Tuning a nanobody against a bacterial YceI-like protein

The most distinctive residue at this site was a lysine on one of the target's beta strands, offering both a long hydrocarbon stem and a charged tip. The target was a bacterial lipid/polyisoprenoid-binding YceI-like domain-containing protein, and the binder was a 126-residue nanobody.

Target sequence: MKQFVTTLLILATLILQAQDKYLTKSGSLGFEASVPSFEEVKAKNESVTVILNTENGEIAALLLVKGFRFKNALMEEHFNENYAESELYPKATFRGKIVNFSMDGLEGSKIQKVTIEGKLDFHGKTKQVTHITANISKNEHIISIEGSFIVQASDFNIEIPKIVKNKLSNEVHVAFNFDLVKK

Starting nanobody: QVQLVESGGGLVQAGGSLRLSCAASGRTSRPYVTGWFRQAPGKEREIVGAIKSSDGSTYYADSVRGRVTISRDYAQNTVYLQMNSLKPEDTAVYYCAAVRFWVGPAPTDPDDYGYWGQGTQVTVSS

All structures and effects on binding were computed, and none was measured. Numbering runs sequentially along each chain and follows no antibody convention. Each mutant was made from the best nanobody so far, the working design, and compared with it.

In the starting model, the binder's CDR3 loop lay across the target's strands, with Phe101 resting against that lysine, target Lys44. Binder Arg100 paired with target Asp179, and binder Asp112 with target Lys71. CDR1 and CDR2 made further contacts around target Glu146.

The first mutant changed tyrosine 32 to phenylalanine and glycine 104 to proline, and it lost to the starting design on predicted affinity. In CDR1, Tyr32 had lain against target Glu146, Ala175 and Asn177 and hydrogen-bonded to the backbone of Gly147. In CDR3, Gly104 had only grazed target Glu32. The mutant could not be placed reliably. Phenylalanine lacks the hydroxyl and proline restricts the backbone, so either could have been responsible.

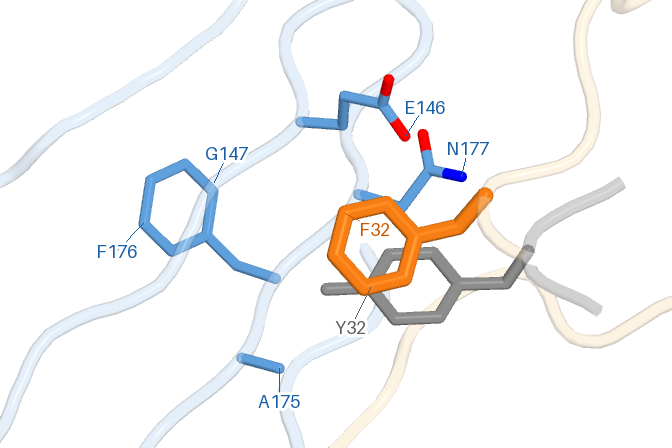
Tyrosine 32 to phenylalanine, with the old side chain in gray, the new one in orange, and target residues including Glu146, Gly147 and Asn177 in blue. Dashes in these pictures mark polar contacts in a single prediction; a bond that most other predictions lack is treated as absent in the text.

Glycine 104 to arginine, made alone, was expected to weaken binding. Arginine might seem a natural partner for nearby target Glu32, but no dependable bound structure emerged. The glycine's marginal contact did not explain the loss.

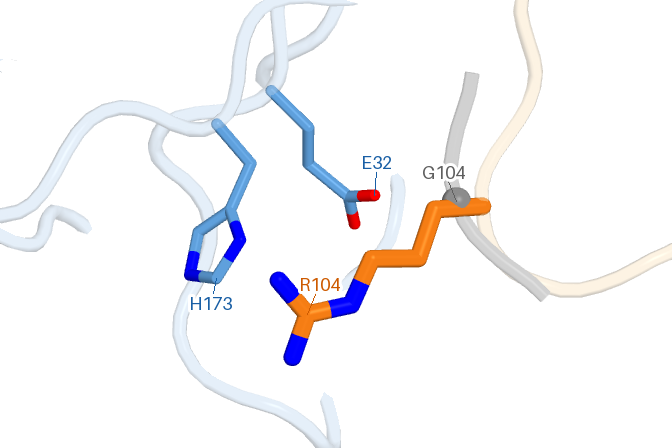
Glycine 104 to arginine, overlaid on the earlier design's pose near target Glu32 and His173.

Changing arginine 30 to serine and serine 54 to leucine reduced predicted affinity. Arg30 in CDR1 had leaned on target Ile111, and Ser54 in CDR2 had made a backbone hydrogen bond to target Glu146. The mutant's position was uncertain. Losing the long arginine or putting a greasy leucine beside a carboxylate may have hurt, but the two were not separated.

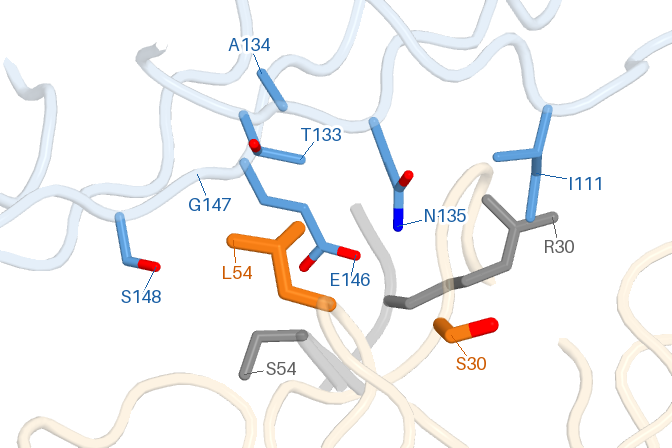
Serine 54 to leucine and arginine 30 to serine, with target residues including Ile111, Asn135 and Glu146.

Against the working design, the mutant with threonine 28 to serine and glycine 104 to glutamate lost on computed affinity. Thr28 in CDR1 had touched target Asn139 and Ile142, and the mutant gave no trustworthy pose. Serine gives up a methyl group, while glutamate could bring a like charge near target Glu32. Both were plausible costs.

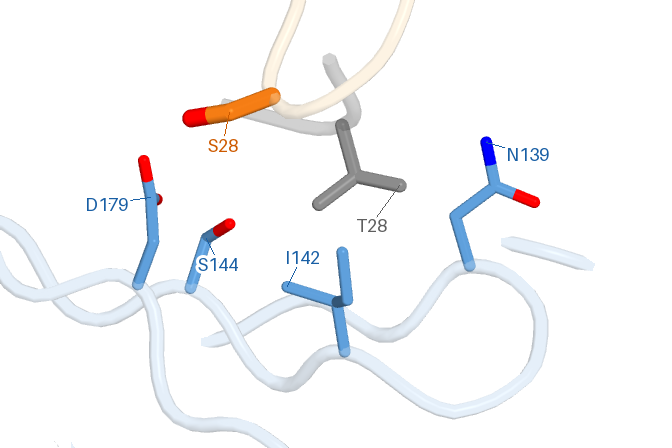
Threonine 28 to serine, overlaid on the earlier design's pose beside target Asn139, Ile142, Ser144 and Asp179.

Phenylalanine 101 to valine was expected to improve binding, and it was carried forward. This CDR3 phenylalanine had sat against target Ser28, Leu29, Gly30, Lys44, Ala175, Phe176 and Asn177, and valine kept all of them except Gly30. Binder Ser29 and Arg30 gained hydrogen bonds to target Asn177, as did binder Tyr32 to target Glu146. Some contacts went, including the bond from binder Ser53 to Glu146. The smaller side chain probably covered the patch adequately while letting its neighbours settle better.

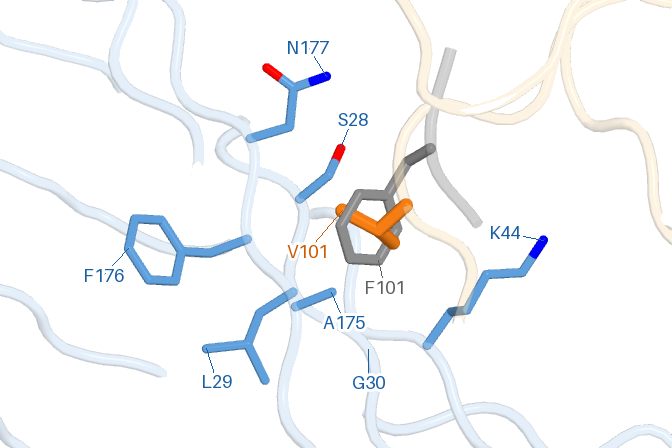
Phenylalanine 101 to valine, among target residues including Ser28, Leu29, Lys44 and Phe176.

Introducing glycine 104 to arginine into this new working design reduced predicted affinity. The glycine now had no persistent target contact, and the arginine mutant again could not be positioned with confidence. With no direct contact to lose, an effect on the loop's shape was one possibility.

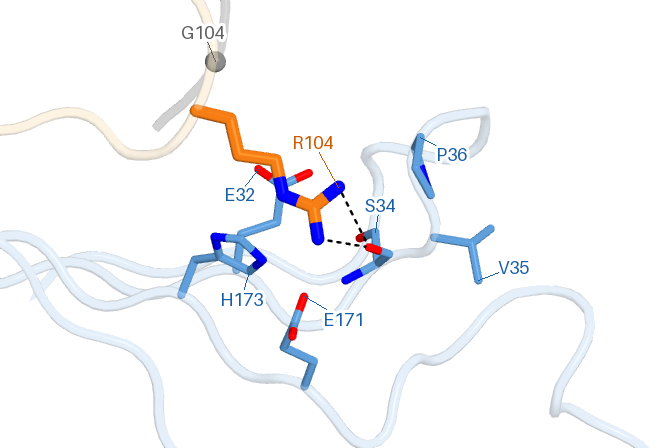
Glycine 104 to arginine, with target residues including Glu32, Pro36, Glu171 and His173.

The valine 103 to tyrosine mutant lost heavily to the working design on predicted affinity. Val103 in CDR3 had rested on target Glu32 while its backbone hydrogen-bonded to target Lys42. Tyrosine left no reliable pose. A large ring may not fit where the loop runs close enough to bond through its backbone.

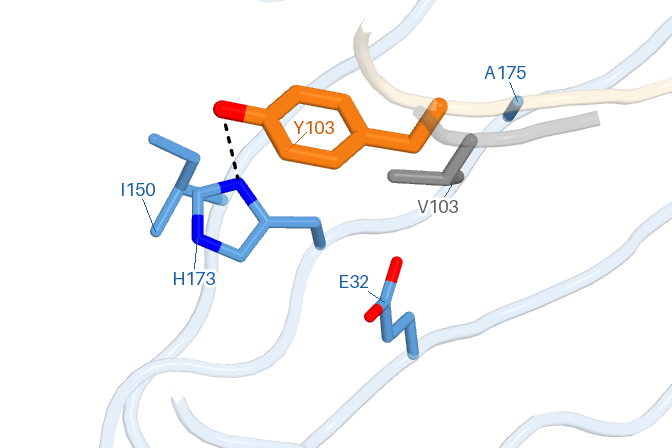
Valine 103 to tyrosine, beside target Glu32, Ile150, His173 and Ala175.

Valine 103 to asparagine was expected to weaken binding greatly. The same contacts were at stake, and again no convincing complex formed in the model. Asparagine is close to valine in size, so bulk alone could not explain both results. Together they suggested a need for a compact, nonpolar side chain, perhaps helped by valine's preference for an extended backbone.

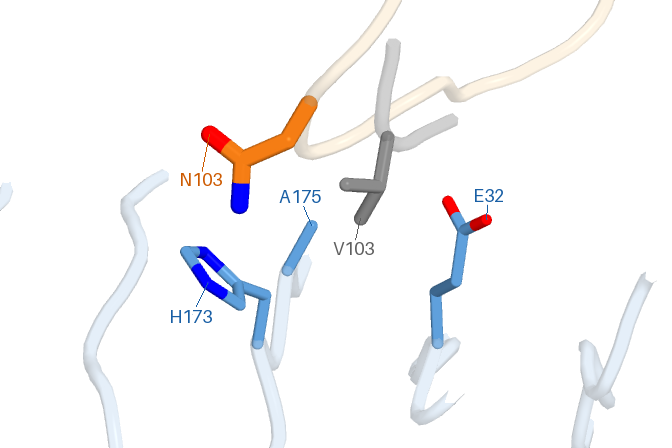
Valine 103 to asparagine, overlaid on the earlier design's pose near target Glu32, His173 and Ala175.

Incorporating tyrosine 32 to alanine and valine 99 to aspartate boosted predicted affinity, and both were kept. Val99 in CDR3 had only brushed target Lys44, whereas aspartate formed a salt bridge with it. Binder Ala32 gave up the tyrosine's hydrogen bonds and scarcely reached target Glu146 and Asn177. The pose shifted, bringing binder Val103 against target Phe31, Lys42 and Ala175, while binder Trp102 left Lys42 and binder Val101 left Asn177. The new charge pair, the room freed by the tyrosine, or both could have produced the gain.

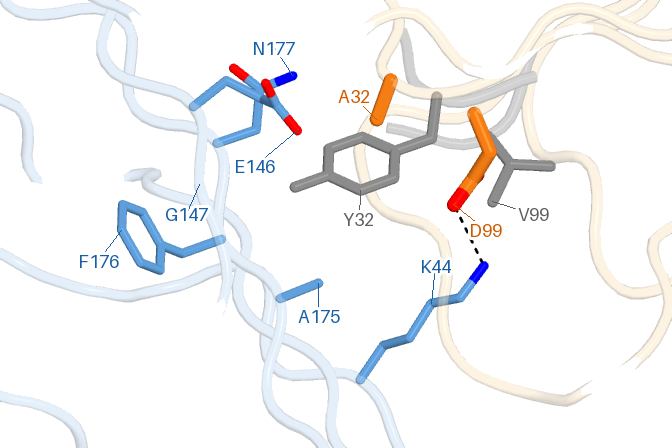
Tyrosine 32 to alanine and valine 99 to aspartate, with target residues including Lys44, Glu146 and Asn177.

The mutant with threonine 28 to aspartate and arginine 100 to methionine tied with the working design on computed affinity and was not kept. Binder Thr28 had touched target Ile142 and hydrogen-bonded to Asp179, while aspartate only skimmed target Ser26 and Asp179. In CDR3, Met100 retained the backbone hydrogen bond to target Asn177 but lost the arginine's other contacts, including its salt bridge to Asp179. Binder Ser53 regained its bond to target Glu146 and binder Val103 reached target His173, which may have compensated, though the contacts did not fully explain the tie.

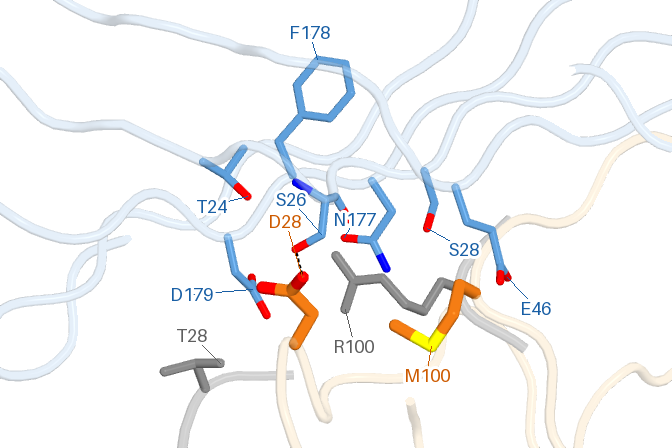
Arginine 100 to methionine and threonine 28 to aspartate, with target residues including Ser26, Ser28, Asn177 and Asp179.

Valine 101 to tyrosine was expected to weaken binding sharply. Valine had nestled against target Ser28, Leu29, Lys44, Ala175 and Phe176, and the tyrosine mutant had no well-defined placement. This fitted the idea that the patch suited a small side chain better than an aromatic ring.

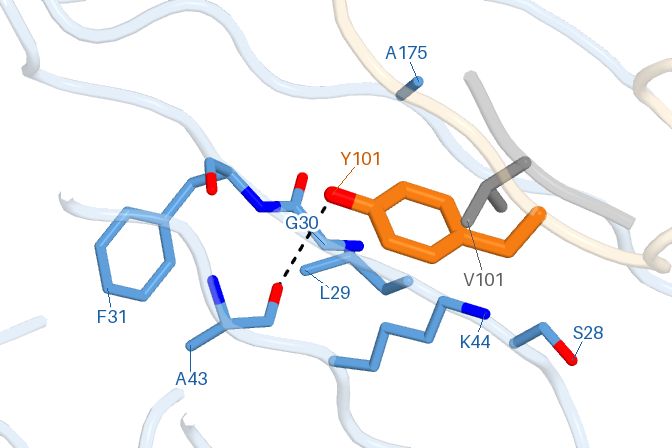
Valine 101 to tyrosine, among target residues including Leu29, Gly30, Phe31 and Lys44.

Changing valine 101 back to phenylalanine greatly reduced predicted affinity. The valine's packing gave way to an uncertain pose, so tyrosine's hydroxyl was unlikely to have been the main problem. Phenylalanine had been accommodated in the starting design, which suggested that the shifted pose left less room for a ring.

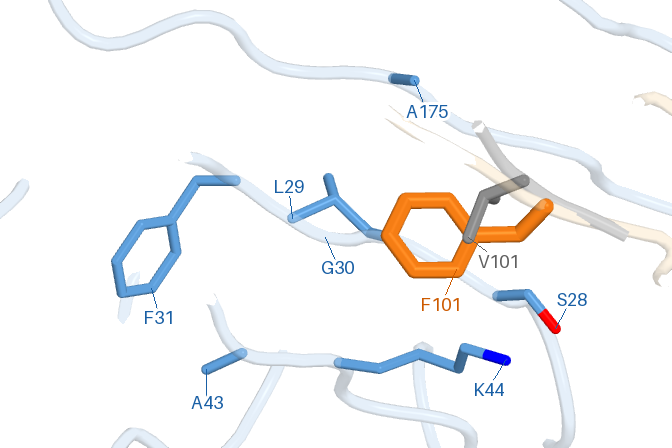
Valine 101 to phenylalanine, among target residues including Leu29, Gly30, Phe31 and Lys44.

Against the working design, the proline 105 to lysine mutant won on predicted affinity and was carried forward. Neither residue at this CDR3 position made lasting contact with the target, so contacts did not explain the gain. Releasing proline's backbone constraint may have helped, as might a positive charge in the vicinity of target Glu39.

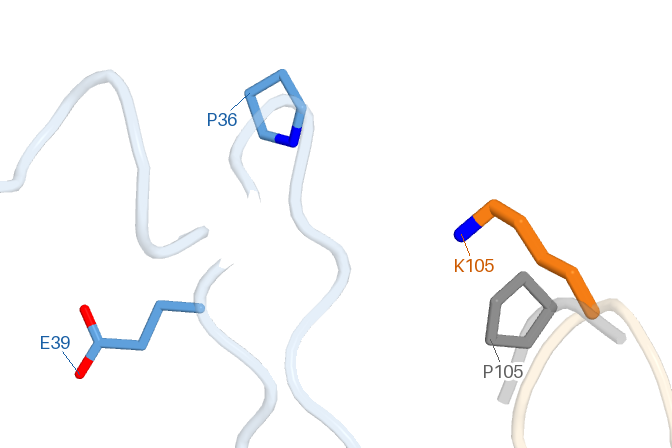
Proline 105 to lysine, with target Pro36 and Glu39.

Serine 54 to asparagine together with glycine 104 to arginine was expected to weaken binding. Binder Ser54 had by now lost regular contact, and asparagine only brushed target Asn135 and Glu146. Binder Arg104 grazed target Pro36, where glycine had grazed Glu32. The pose moved, and Arg27 in CDR1 lost its hydrogen bonds to target Ser26 and Ser28. That distant loss may have outweighed such faint new contacts.

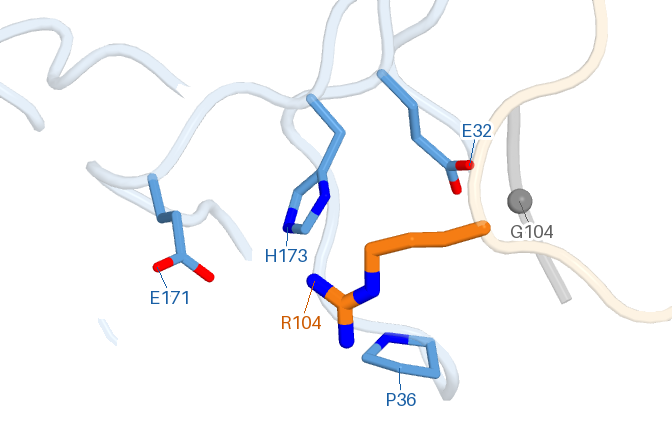
Glycine 104 to arginine, near target Glu32, Pro36, Glu171 and His173.

Incorporating glycine 104 to arginine and alanine 106 to lysine left predicted affinity about the same, and neither was kept. Here binder Arg104 did form a salt bridge with target Glu32 and lay against His173, while CDR3 position 106 stayed out of steady contact. However, binder Asp109 lost its salt bridge to target Lys71, and binder Arg100 lost a hydrogen bond to target Asn177. Gains and losses may have roughly cancelled.

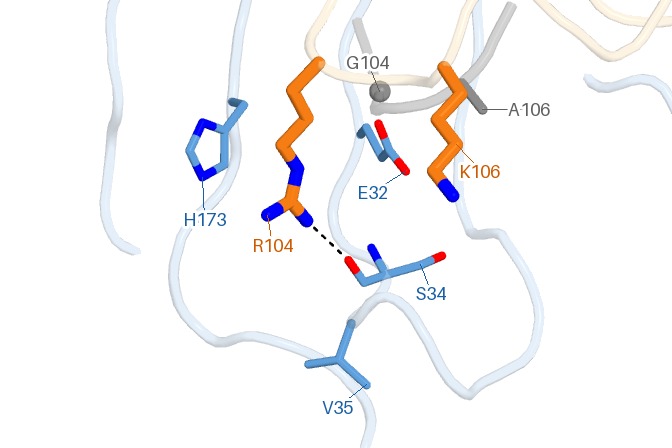
Glycine 104 to arginine and alanine 106 to lysine, with target Glu32, Ser34, Val35 and His173.

The mutant with aspartate 111 to glutamine and tyrosine 113 to alanine lost to the working design by a wide margin on predicted affinity. Both CDR3 positions were peripheral. Gln111 just reached target Lys71, as the aspartate had, and Ala113 lost the tyrosine's light touch on target Lys44. Binder Arg27 again lost its hydrogen bonds to target Ser26 and Ser28. The direct changes seemed too small for such a drop, so one or both original residues may have supported the shape of the binding loops.

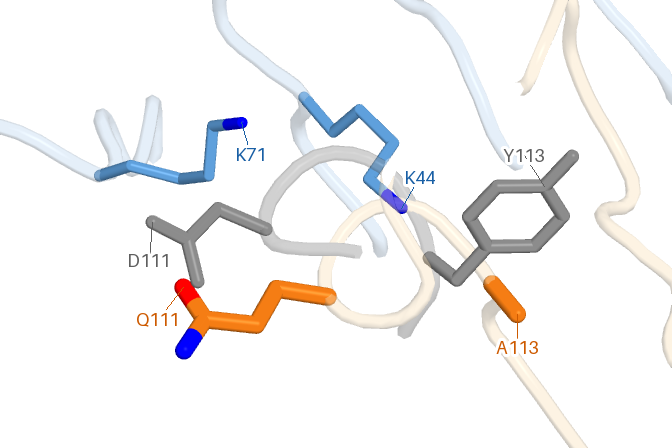
Aspartate 111 to glutamine and tyrosine 113 to alanine, with target Lys44 and Lys71.

The best design overall carried tyrosine 32 to alanine, valine 99 to aspartate, phenylalanine 101 to valine and proline 105 to lysine. It was predicted to bind far better than the starting nanobody, and its interface was modelled with confidence.

Final nanobody: QVQLVESGGGLVQAGGSLRLSCAASGRTSRPAVTGWFRQAPGKEREIVGAIKSSDGSTYYADSVRGRVTISRDYAQNTVYLQMNSLKPEDTAVYYCAADRVWVGKAPTDPDDYGYWGQGTQVTVSS

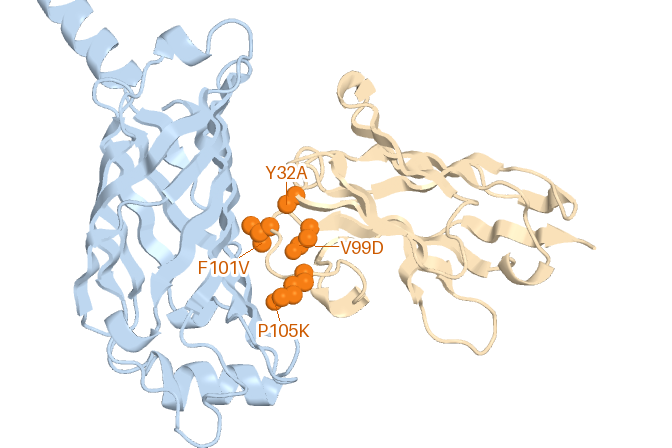
The whole final complex, with the target in pale blue, the binder in pale orange, and the side chains that differ from the start as orange spheres.

For this target, the predictions favored compact, nonpolar side chains at the centre of CDR3. Binder Val101 covered the patch around target Leu29, Lys44 and Phe176, and binder Val103 met target Phe31, Glu32 and Ala175. Around them sat complementary charges, with binder Asp99, Asp109 and Asp112 engaging target Lys44, Lys71 and Lys42 between them. Binder Arg27 reached target Ser26, Ser28 and Glu46, while binder Arg30 and Arg100 held target Asn177 and Asp179, although Arg100 was replaceable in one paired mutant. Alanine at binder position 32 was favored in combination with Asp99, and lysine was favored over proline at 105.

The predictions argued against aromatic rings at binder position 101, tyrosine or asparagine at 103, and replacing Asp111 and Tyr113 together. They also favored leaving glycine at 104, since no mutant that replaced it came out ahead, even when it gained a salt bridge.